Client: The target is the YciI family protein from Gulosibacter sediminis: MPQYIIYFNQQWVSEHSLEWFAERGPLAAAVVEEMRKAGVLIFAAGVDDRVDAAVTAEPTGAGAKITNGLFAESEQHLGGLTLIEVADDAAAADWGGRLAEACGWPQQIRRVD

My starting minibinder is: MKTLKERVEELKEKLKKKPPDLAGLFEFFLNGFEKGLEKVDENDEKAEKLVRRFERFFEAYLQ

Predicted starting complex, target first:
């Protein structure tokens, strides 16, 4: 069965109130729990939003160059991901849509195999 | 008496004891909430109700 990544970037999360996060957190967790109960969930996690705590590794041909922070050419930063195994694109889009509604921001759905 | 910030930190520690995929996105939202909470008075009644909402959800579904 094919696998899909459902992800969002930090830049897709607009400014939100304390009430928003408190309301939406449980809703998003409930969708992930539904994925688990349906047997489709492989993994879900939020990514550390401290971009300055990240490191970048770049090839040099003679060993990696390690620098602090995100890769400078990227304006989009991964915020979270959900990995699922479902029958087809339509099933993945259904789960991704439910997650997008629960979070209140876009989710990108892409096949991984 | 625990502060609101301490109650949120306690939830985060409890989440670390759960399978990562169960606690995954819930922790992301809790982290966003925690950052906003740093700008609010510890006696703020709305903030307290919101912390209690996170606590009730954890108790009901993630414990």
């Amino acid at each position: 069965m094919p696998q899909y990544i459902i992800y969002f970037n930090q830049q897709w999360v607009s400014e939100h109130s304390l009430e928003w996060f408190a309301e939406r957190g449980p809703l998003a967790a409930a969708v992930v729990e539904e994925m688990r109960k349906a047997g489709v969930l492989i993994f879900a996690a939020g990514v550390d939003d401290r971009v300055d705590a990240a490191v970048t590794a770049e090839p040099t041909g003679a060993g990696a160059k390690i620098t602090n922070g995100l890769f400078a050419e990227s304006e989009q930063h991964l915020g979270g991901l959900t990995l699922i195994e479902v029958a087809d694109d339509a099933a993945a889009a259904d789960w991704g849509g439910r997650l997008a509604e629960a979070c209140g921001w876009p989710q990108q759905i892409r096949r991984v195999d | 008496m625990k502060t609101l910030k301490e109650r949120v930190e306690e939830l985060k520690e409890k989440l670390k004891k759960k399978p990562p995929d169960l606690a995954g996105l819930f922790e992301f939202f809790l982290n966003g909430f925690e950052k906003g909470l740093e700008k609010v008075d510890e006696n703020d009644e709305k903030a307290e109700k919101l912390v209690r909402r996170f606590e009730r959800f954890f108790e009901a579904y993630l414990q």

Consultant: Every structure here is computed rather than measured, as is every verdict on whether binding rises, falls or holds.

Client: What is the predicted effect on binding of p.Gly32Arg+p.Phe54Leu?

Consultant: Improvement, and a large one. In the binder's second helix, Gly32 only grazes target Phe21, whereas arginine lies against Phe21 and Val13, plausibly using its long hydrocarbon stem. In the third helix, Leu54 keeps target Ala22 and trades Phe21 for Pro26. This step cannot divide the credit, and both replacements enter the running best.

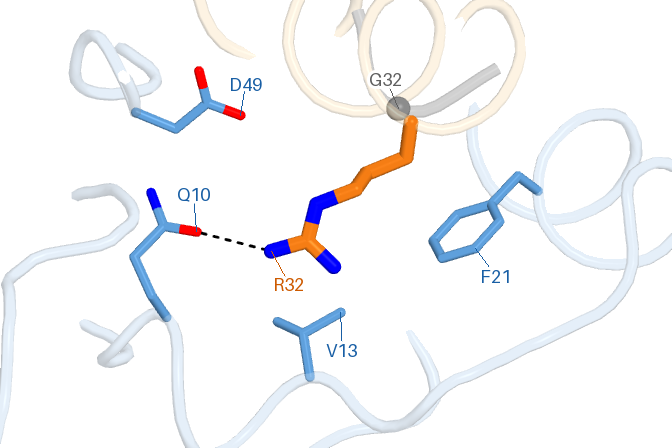
Binder p.Gly32Arg beside target Gln10, Val13, Phe21 and Asp49, with the old side chain gray, the new one orange and target residues blue. In every panel, a dashed line is a polar contact in that particular model; the text goes by what most predictions agree on, which may be fewer bonds.

Client: Does p.Lys18Met+p.Leu22Val gain or lose predicted affinity?

Consultant: It gains. Binder position 18, in a loop, has no lasting target contact either way. In the second helix, Leu22 touches target Ala29, while the compact, branched valine also meets Val32 and Glu33. Binder Asp21 and Tyr61 gain hydrogen bonds to the target's Ala44 backbone and Glu33, respectively. A closer fit may explain it, and both replacements stay.

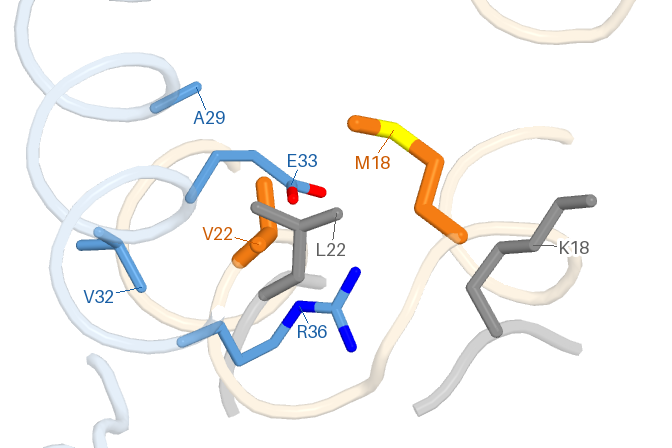
Binder p.Leu22Val and p.Lys18Met, with target Ala29, Val32, Glu33 and Arg36.

Client: How is modelled binding affected by p.Arg32Ala+p.Phe57Ala?

Consultant: Negatively. Binder Ala32 still touches target Phe21, and Ala57, in the third helix, still touches target Pro26. Unchanged partners explain little, though alanines presumably cover them less fully. The running best stands.

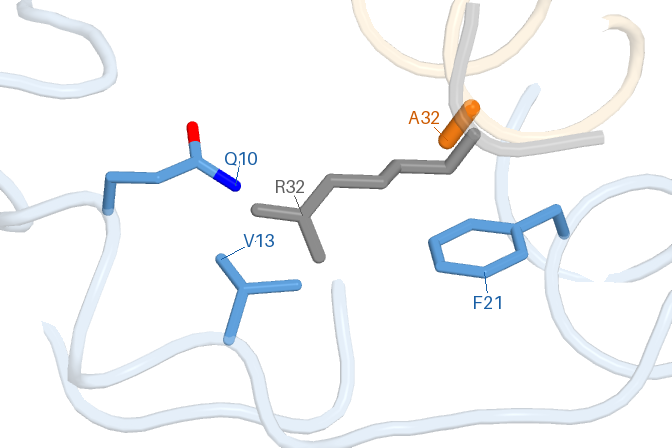
Binder p.Arg32Ala near target Gln10, Val13 and Phe21.

Client: Is predicted binding preserved, improved or reduced following p.Phe33Val+p.Leu54Phe?

Consultant: Sharply reduced. Beforehand, Phe33 in the binder's second helix rests on target Leu18 and Ala22, and Leu54 shares Ala22. The variant cannot be placed on the target with any confidence, so its contacts are unknown. Shrinking one side chain while enlarging the other may spoil their joint fit. Neither is kept.

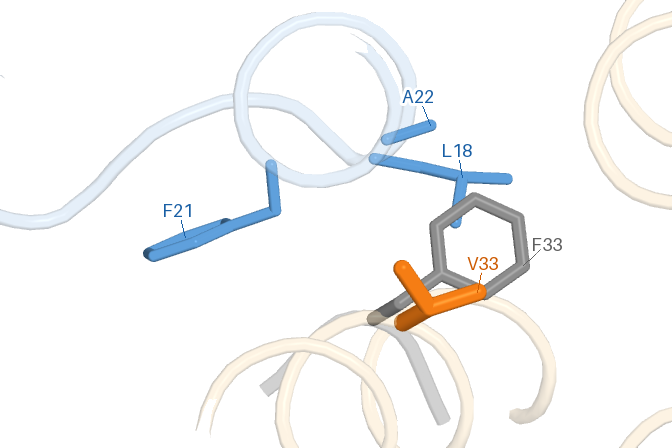
Binder p.Phe33Val with target Leu18, Phe21 and Ala22.

Client: Is p.Leu50Ile+p.Phe57Tyr worth synthesizing for tighter binding?

Consultant: Probably not; predicted binding is about level. Both sit in the binder's third helix. Isoleucine keeps leucine's contacts with target Leu18 and Glu19, and tyrosine keeps a ring on target Pro26. These similar side chains seem to do the same jobs, and the running best stays.

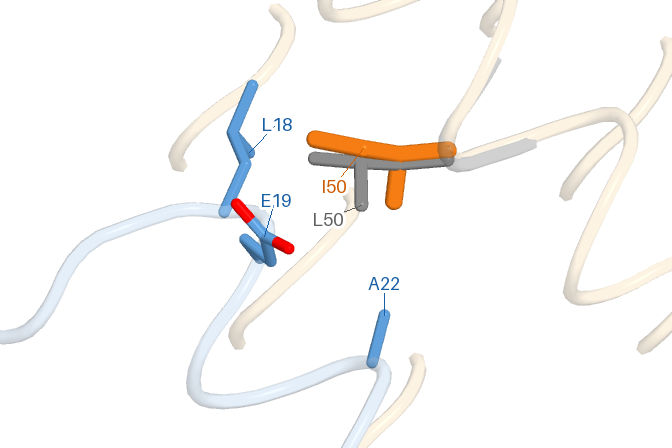
Binder p.Leu50Ile alongside target Leu18, Glu19 and Ala22.

Client: Give me a verdict on the computed effect of p.Phe26His+p.Tyr61Ser.

Consultant: Decline, a steep one. Phe26, in the binder's second helix, covers target Gly25 and Pro26; the more polar histidine meets Ala29 instead. Near the binder's end, serine loses Tyr61's hydrogen bond to target Glu33, probably for lack of reach. Binder Asp21 also loses target Phe43 and Ala44. Either replacement could be responsible, and both are dropped.

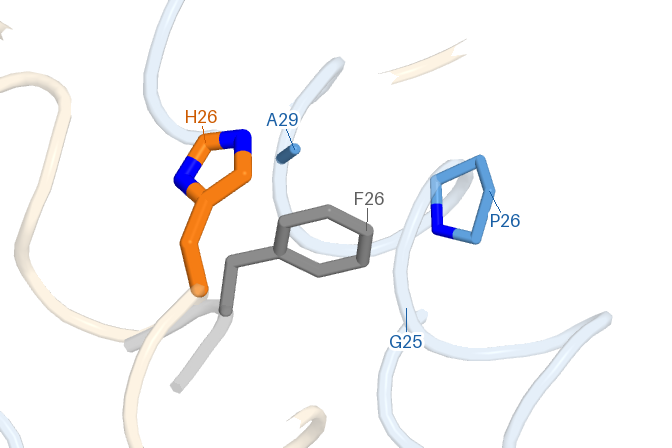
Binder p.Phe26His beside target Gly25, Pro26 and Ala29.

Client: Tell me whether p.Gly36Leu is expected to gain or lose affinity.

Consultant: It gains. Gly36, in the binder's second helix, hardly reaches target Leu18. Leucine nestles against Ser17, Leu18 and Phe21, and binder Arg32 gains a hydrogen bond to target Gln10. Leucine probably fills a vacant, largely hydrophobic spot, and it also favors a helix more than glycine does. It joins the running best.

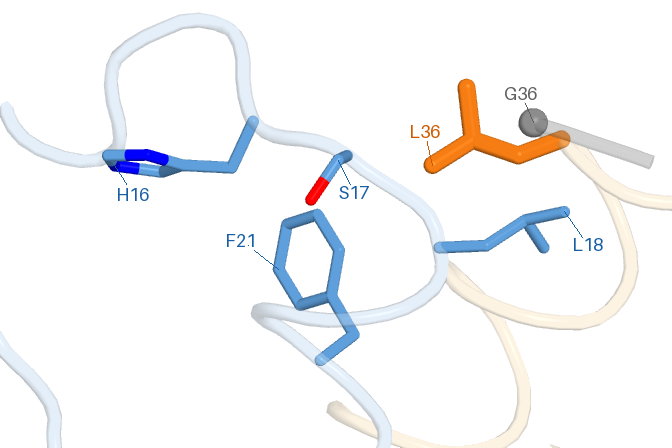
Binder p.Gly36Leu among target His16, Ser17, Leu18 and Phe21.

Client: What does p.Leu25Met+p.Lys46Glu do to predicted binding?

Consultant: It strengthens it. Leu25, in the binder's second helix, only brushes the target's hydrophobic surface, whereas flexible methionine settles on Ala28 and Val32. In the third helix, Glu46 puts a negative charge near target Glu19, which lysine scarcely touched. That should repel, so methionine is the likelier contributor, though it is not tested alone. Both carry forward.

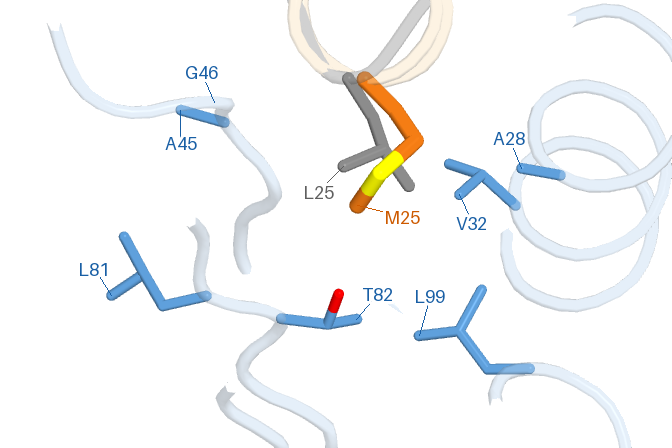
Binder p.Leu25Met with target Ala28, Val32, Ala45 and Leu99 among the surrounding residues.

Client: After p.Arg32Gly+p.Leu54Phe, is modelled binding preserved, improved or reduced?

Consultant: Greatly reduced. Binder Gly32 loses arginine's hydrogen bond to target Gln10 and most of its contact with Phe21, while Phe54 touches target Ala22 as leucine does. The backbone hydrogen bond between binder Gly24 and target Gly46 also disappears, suggesting that the second helix shifts. The running best is unchanged.

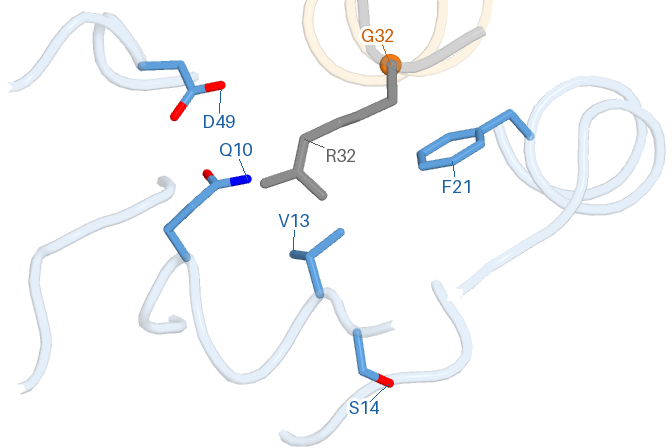
Binder p.Arg32Gly near target Gln10, Val13 and Phe21.

Client: Would p.Pro20Phe+p.Met25Val be worth making for a tighter binder?

Consultant: Probably not; expected affinity hardly moves. At the start of the binder's second helix, Pro20 skims target Ala44, while phenylalanine leans on Phe43. Val25 keeps target Ala28 and Val32 and adds Ala44. Why the extra contacts bring no gain is unclear, and neither replacement is adopted.

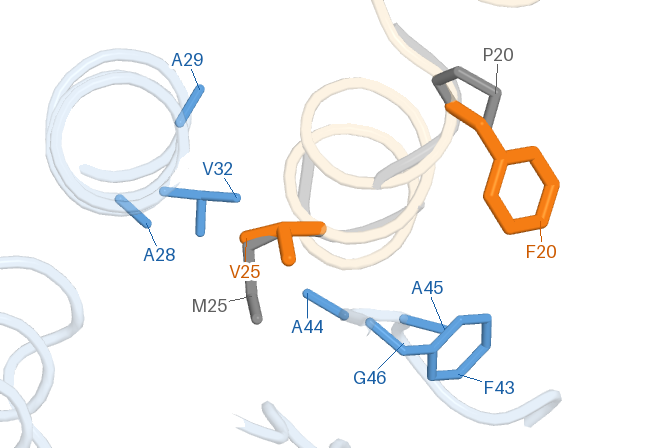
Binder p.Met25Val and p.Pro20Phe, with target Ala28, Val32, Phe43 and Ala44.

Client: What is predicted for binding with p.Phe29Met?

Consultant: Decline, and a severe one. Phe29, midway along the binder's second helix, sits among target Phe21, Arg24, Gly25, Ala28, Cys103 and Trp105. Methionine loses Phe21 but keeps the rest. Nearby, binder Met25 loses target Ala28, Arg32 loses Gln10, and Leu36 loses Ser17. This pocket seems to need a flat, rigid ring, which may also position its neighbors. Phe29 stays.

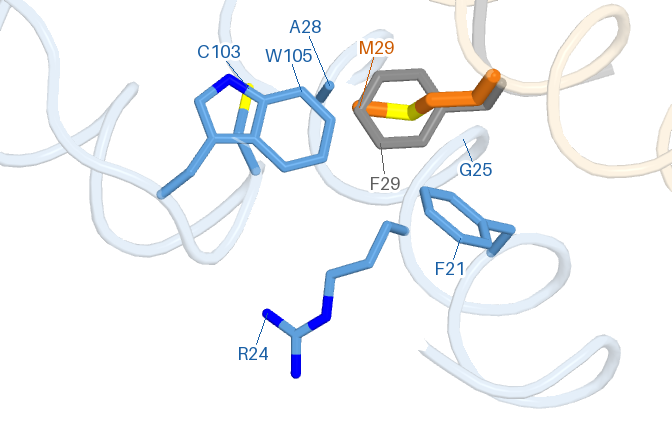
Binder p.Phe29Met amid target Phe21, Arg24, Gly25, Ala28, Cys103 and Trp105.

Client: Does computed affinity rise or fall with p.Phe28Trp+p.Arg53Ala?

Consultant: It falls. In the binder's second helix, tryptophan keeps Phe28's contacts with target Phe8, Val13 and Trp105, adds Gly46 and hydrogen-bonds to the Gly79 backbone. In the third helix, alanine gives up Arg53's faint contact with target Glu19, Ala22 and Glu23. Binder Arg32 loses its bond to target Gln10. The larger ring may displace it, but the cause is unresolved. Neither replacement is retained.

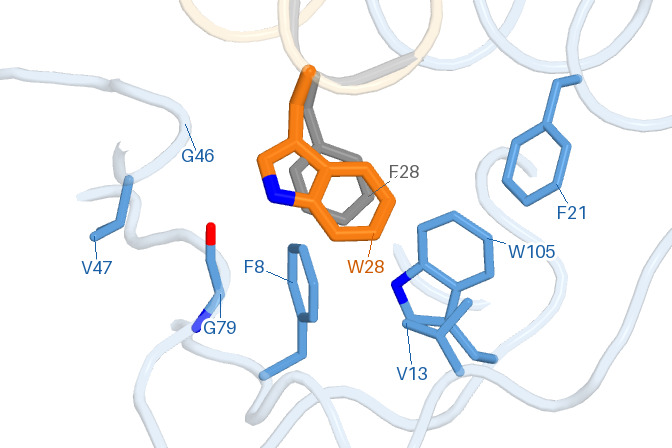
Binder p.Phe28Trp with target Phe8, Val13, Gly46, Gly79 and Trp105.

Client: How is predicted binding affected by p.Phe29Gln+p.Glu46Tyr?

Consultant: Very negatively. Binder Gln29 keeps target Arg24, Gly25 and Trp105 but loses Phe21, Ala28 and Cys103. Tyr46 replaces the charge repulsion with packing and a hydrogen bond to target Glu19. Binder Asp21 forms a salt bridge with target Arg36 but leaves Phe43 and Ala44. Given the methionine result, losing the ring at 29 is the likelier cause. The running best holds.

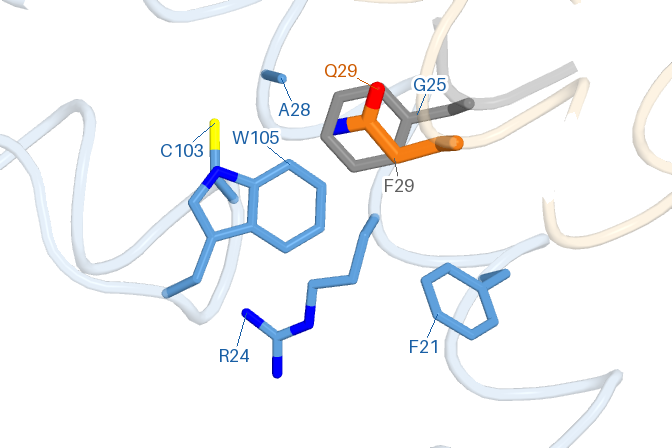
Binder p.Phe29Gln beside target Phe21, Ala28, Cys103 and Trp105.

Client: Is binding expected to be preserved, improved or reduced by p.Ala47Val+p.Phe57Tyr?

Consultant: Preserved. In the binder's third helix, Val47 rests on target Leu18, which alanine only grazes, but binder Leu37 loses that same partner, so the changes may cancel. Tyr57 again matches phenylalanine on target Pro26. Neither goes forward.

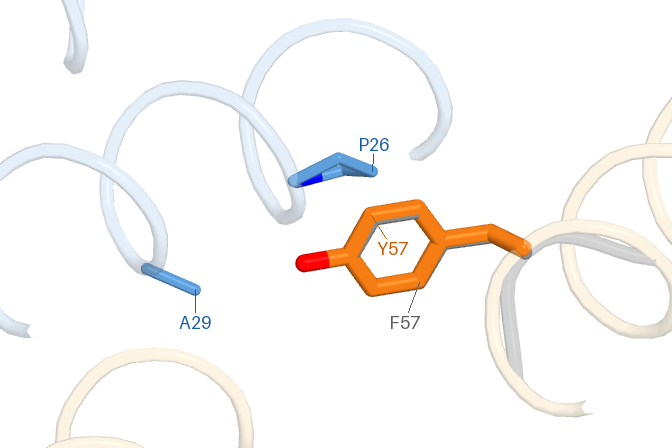
Binder p.Phe57Tyr next to target Pro26 and Ala29.

Client: Should I synthesize p.Leu36Ala+p.Val40Ile if I want tighter binding?

Consultant: No, it is predicted to bind worse. Binder Ala36 keeps target Leu18 but loses Ser17 and Phe21. Ile40, in the following loop, touches Leu18 more firmly than valine does. Binder Phe29 also loses target Phe21, and Arg32 loses Gln10. This fits the earlier sign that position 36 needs bulk, so the running best remains.

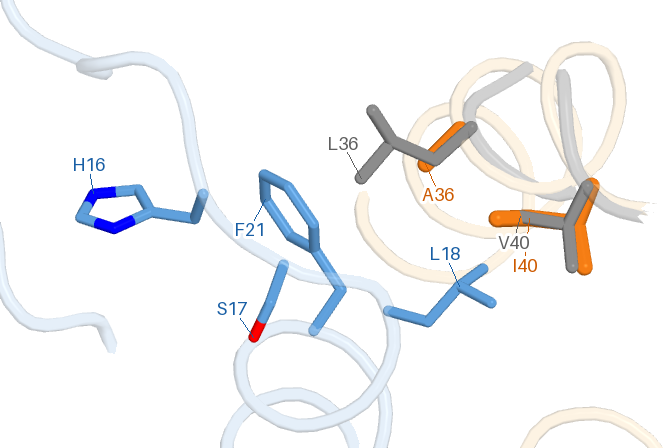
Binder p.Leu36Ala and p.Val40Ile, with target His16, Ser17, Leu18 and Phe21.

Client: Sum up the modelled binding change for p.Asp21Glu+p.Gly24Ser.

Consultant: None. Both lie early in the binder's second helix. Glu21 keeps target Leu41, Phe43 and Ala44 but loses aspartate's hydrogen bond to the Ala44 backbone. Ser24 bonds to the target's Gly46 backbone, as glycine does, and adds contact with Ala45. Binder Tyr61 loses its bond to target Glu33. Gains and losses may balance, and neither replacement is kept.

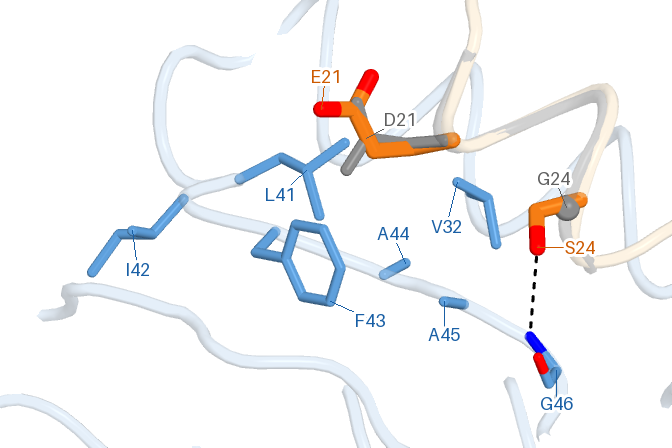
Binder p.Asp21Glu and p.Gly24Ser beside target Leu41, Phe43, Ala44, Ala45 and Gly46.

Client: Does p.Gly24Ser+p.Arg53Ile gain or lose predicted affinity?

Consultant: Neither. Binder Ser24 again touches target Ala45 and bonds to the Gly46 backbone, while Ile53 sheds arginine's marginal target contacts. Serine seems small enough to fit against this strand, and Arg53 appears to contribute little. The running best is unchanged.

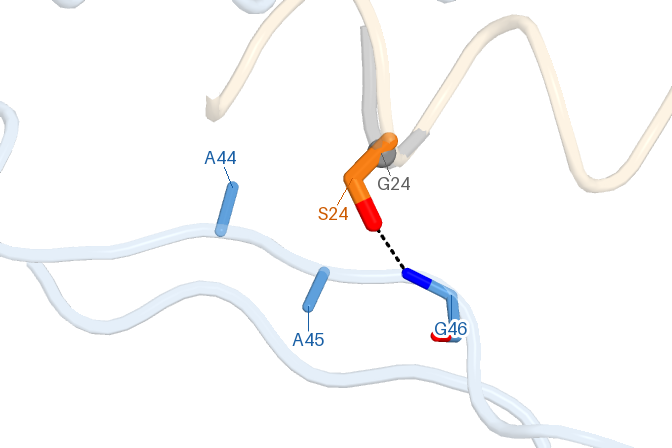
Binder p.Gly24Ser against target Ala44, Ala45 and Gly46.

Client: How does computed binding respond to p.Leu54Tyr?

Consultant: Negatively. Binder Tyr54 keeps leucine's contact with target Ala22, adds Pro26 and hydrogen-bonds to the Phe21 backbone, but binder Leu36 loses target Ser17. The ring may be too bulky here, and a new hydrogen bond need not repay the cost of burying a hydroxyl. Leu54 stays.

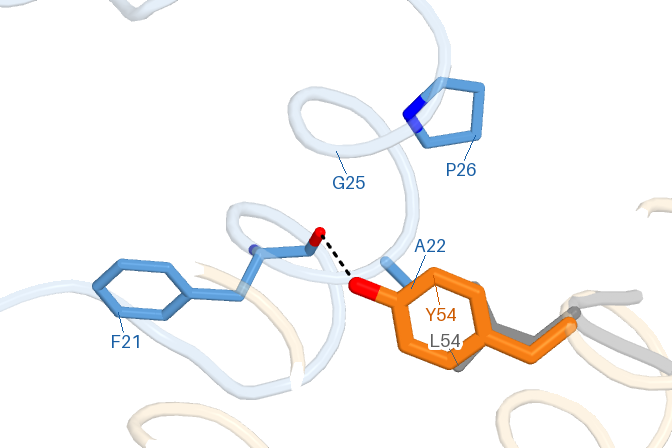
Binder p.Leu54Tyr with target Phe21, Ala22, Gly25 and Pro26.

Client: Is predicted binding preserved, improved or reduced following p.Leu54Phe?

Consultant: Reduced, so it is not adopted. Both binder side chains touch target Ala22, and the contacts offer no explanation. With tyrosine also worse, ring bulk is the plausible problem. This suggests that Leu54 helped in the first step. The drop is also smaller than with p.Arg32Gly+p.Leu54Phe, implying that Arg32 matters in its own right.

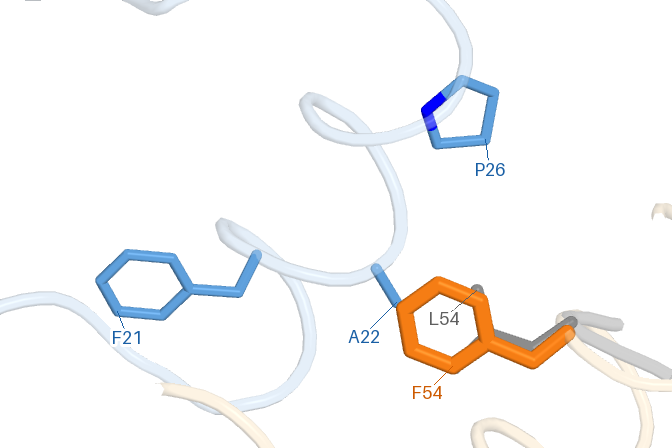
Binder p.Leu54Phe near target Phe21, Ala22 and Pro26.

Client: Which design is best overall?

Consultant: The running best from the eighth step, which has a confidently modelled interface and is predicted to bind far better than the start. It carries p.Lys18Met+p.Leu22Val+p.Leu25Met+p.Gly32Arg+p.Gly36Leu+p.Lys46Glu+p.Phe54Leu and reads: MKTLKERVEELKEKLKKMPPDVAGMFEFFLNRFEKLLEKVDENDEEAEKLVRRLERFFEAYLQ

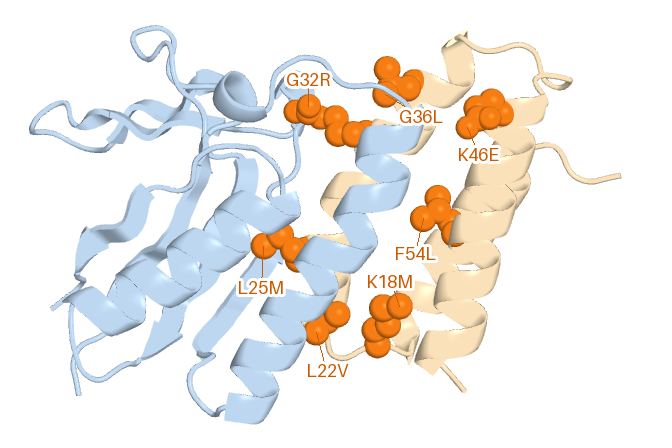
The final complex, with the target pale blue, the binder pale orange and side chains that differ from the start as orange spheres.

Client: What does this target want from a binder?

Consultant: The predictions favor a mostly hydrophobic face centered on the binder's second helix. They most clearly support Phe29 in the pocket lined by target Phe21 and Trp105, Leu36 against target Leu18 and Phe21, Arg32 reaching target Gln10, and leucine at 54 over target Ala22. With evidence only from paired replacements, they also favor keeping binder Phe26, Phe28, Phe33 and Tyr61, valine at 22, and methionine or valine at 25.

Along the target's strand, Asp21 or Glu21 and a small residue at 24 appear acceptable. In the third helix, position 50 tolerates leucine or isoleucine, and 57 phenylalanine or tyrosine.

The predictions argue against removing the ring at 29, putting a ring at 54, or shrinking 32 or 36. Extra contacts or hydrogen bonds alone are a poor guide: the predictions favor side chains that fill their own space while leaving their neighbors' contacts intact.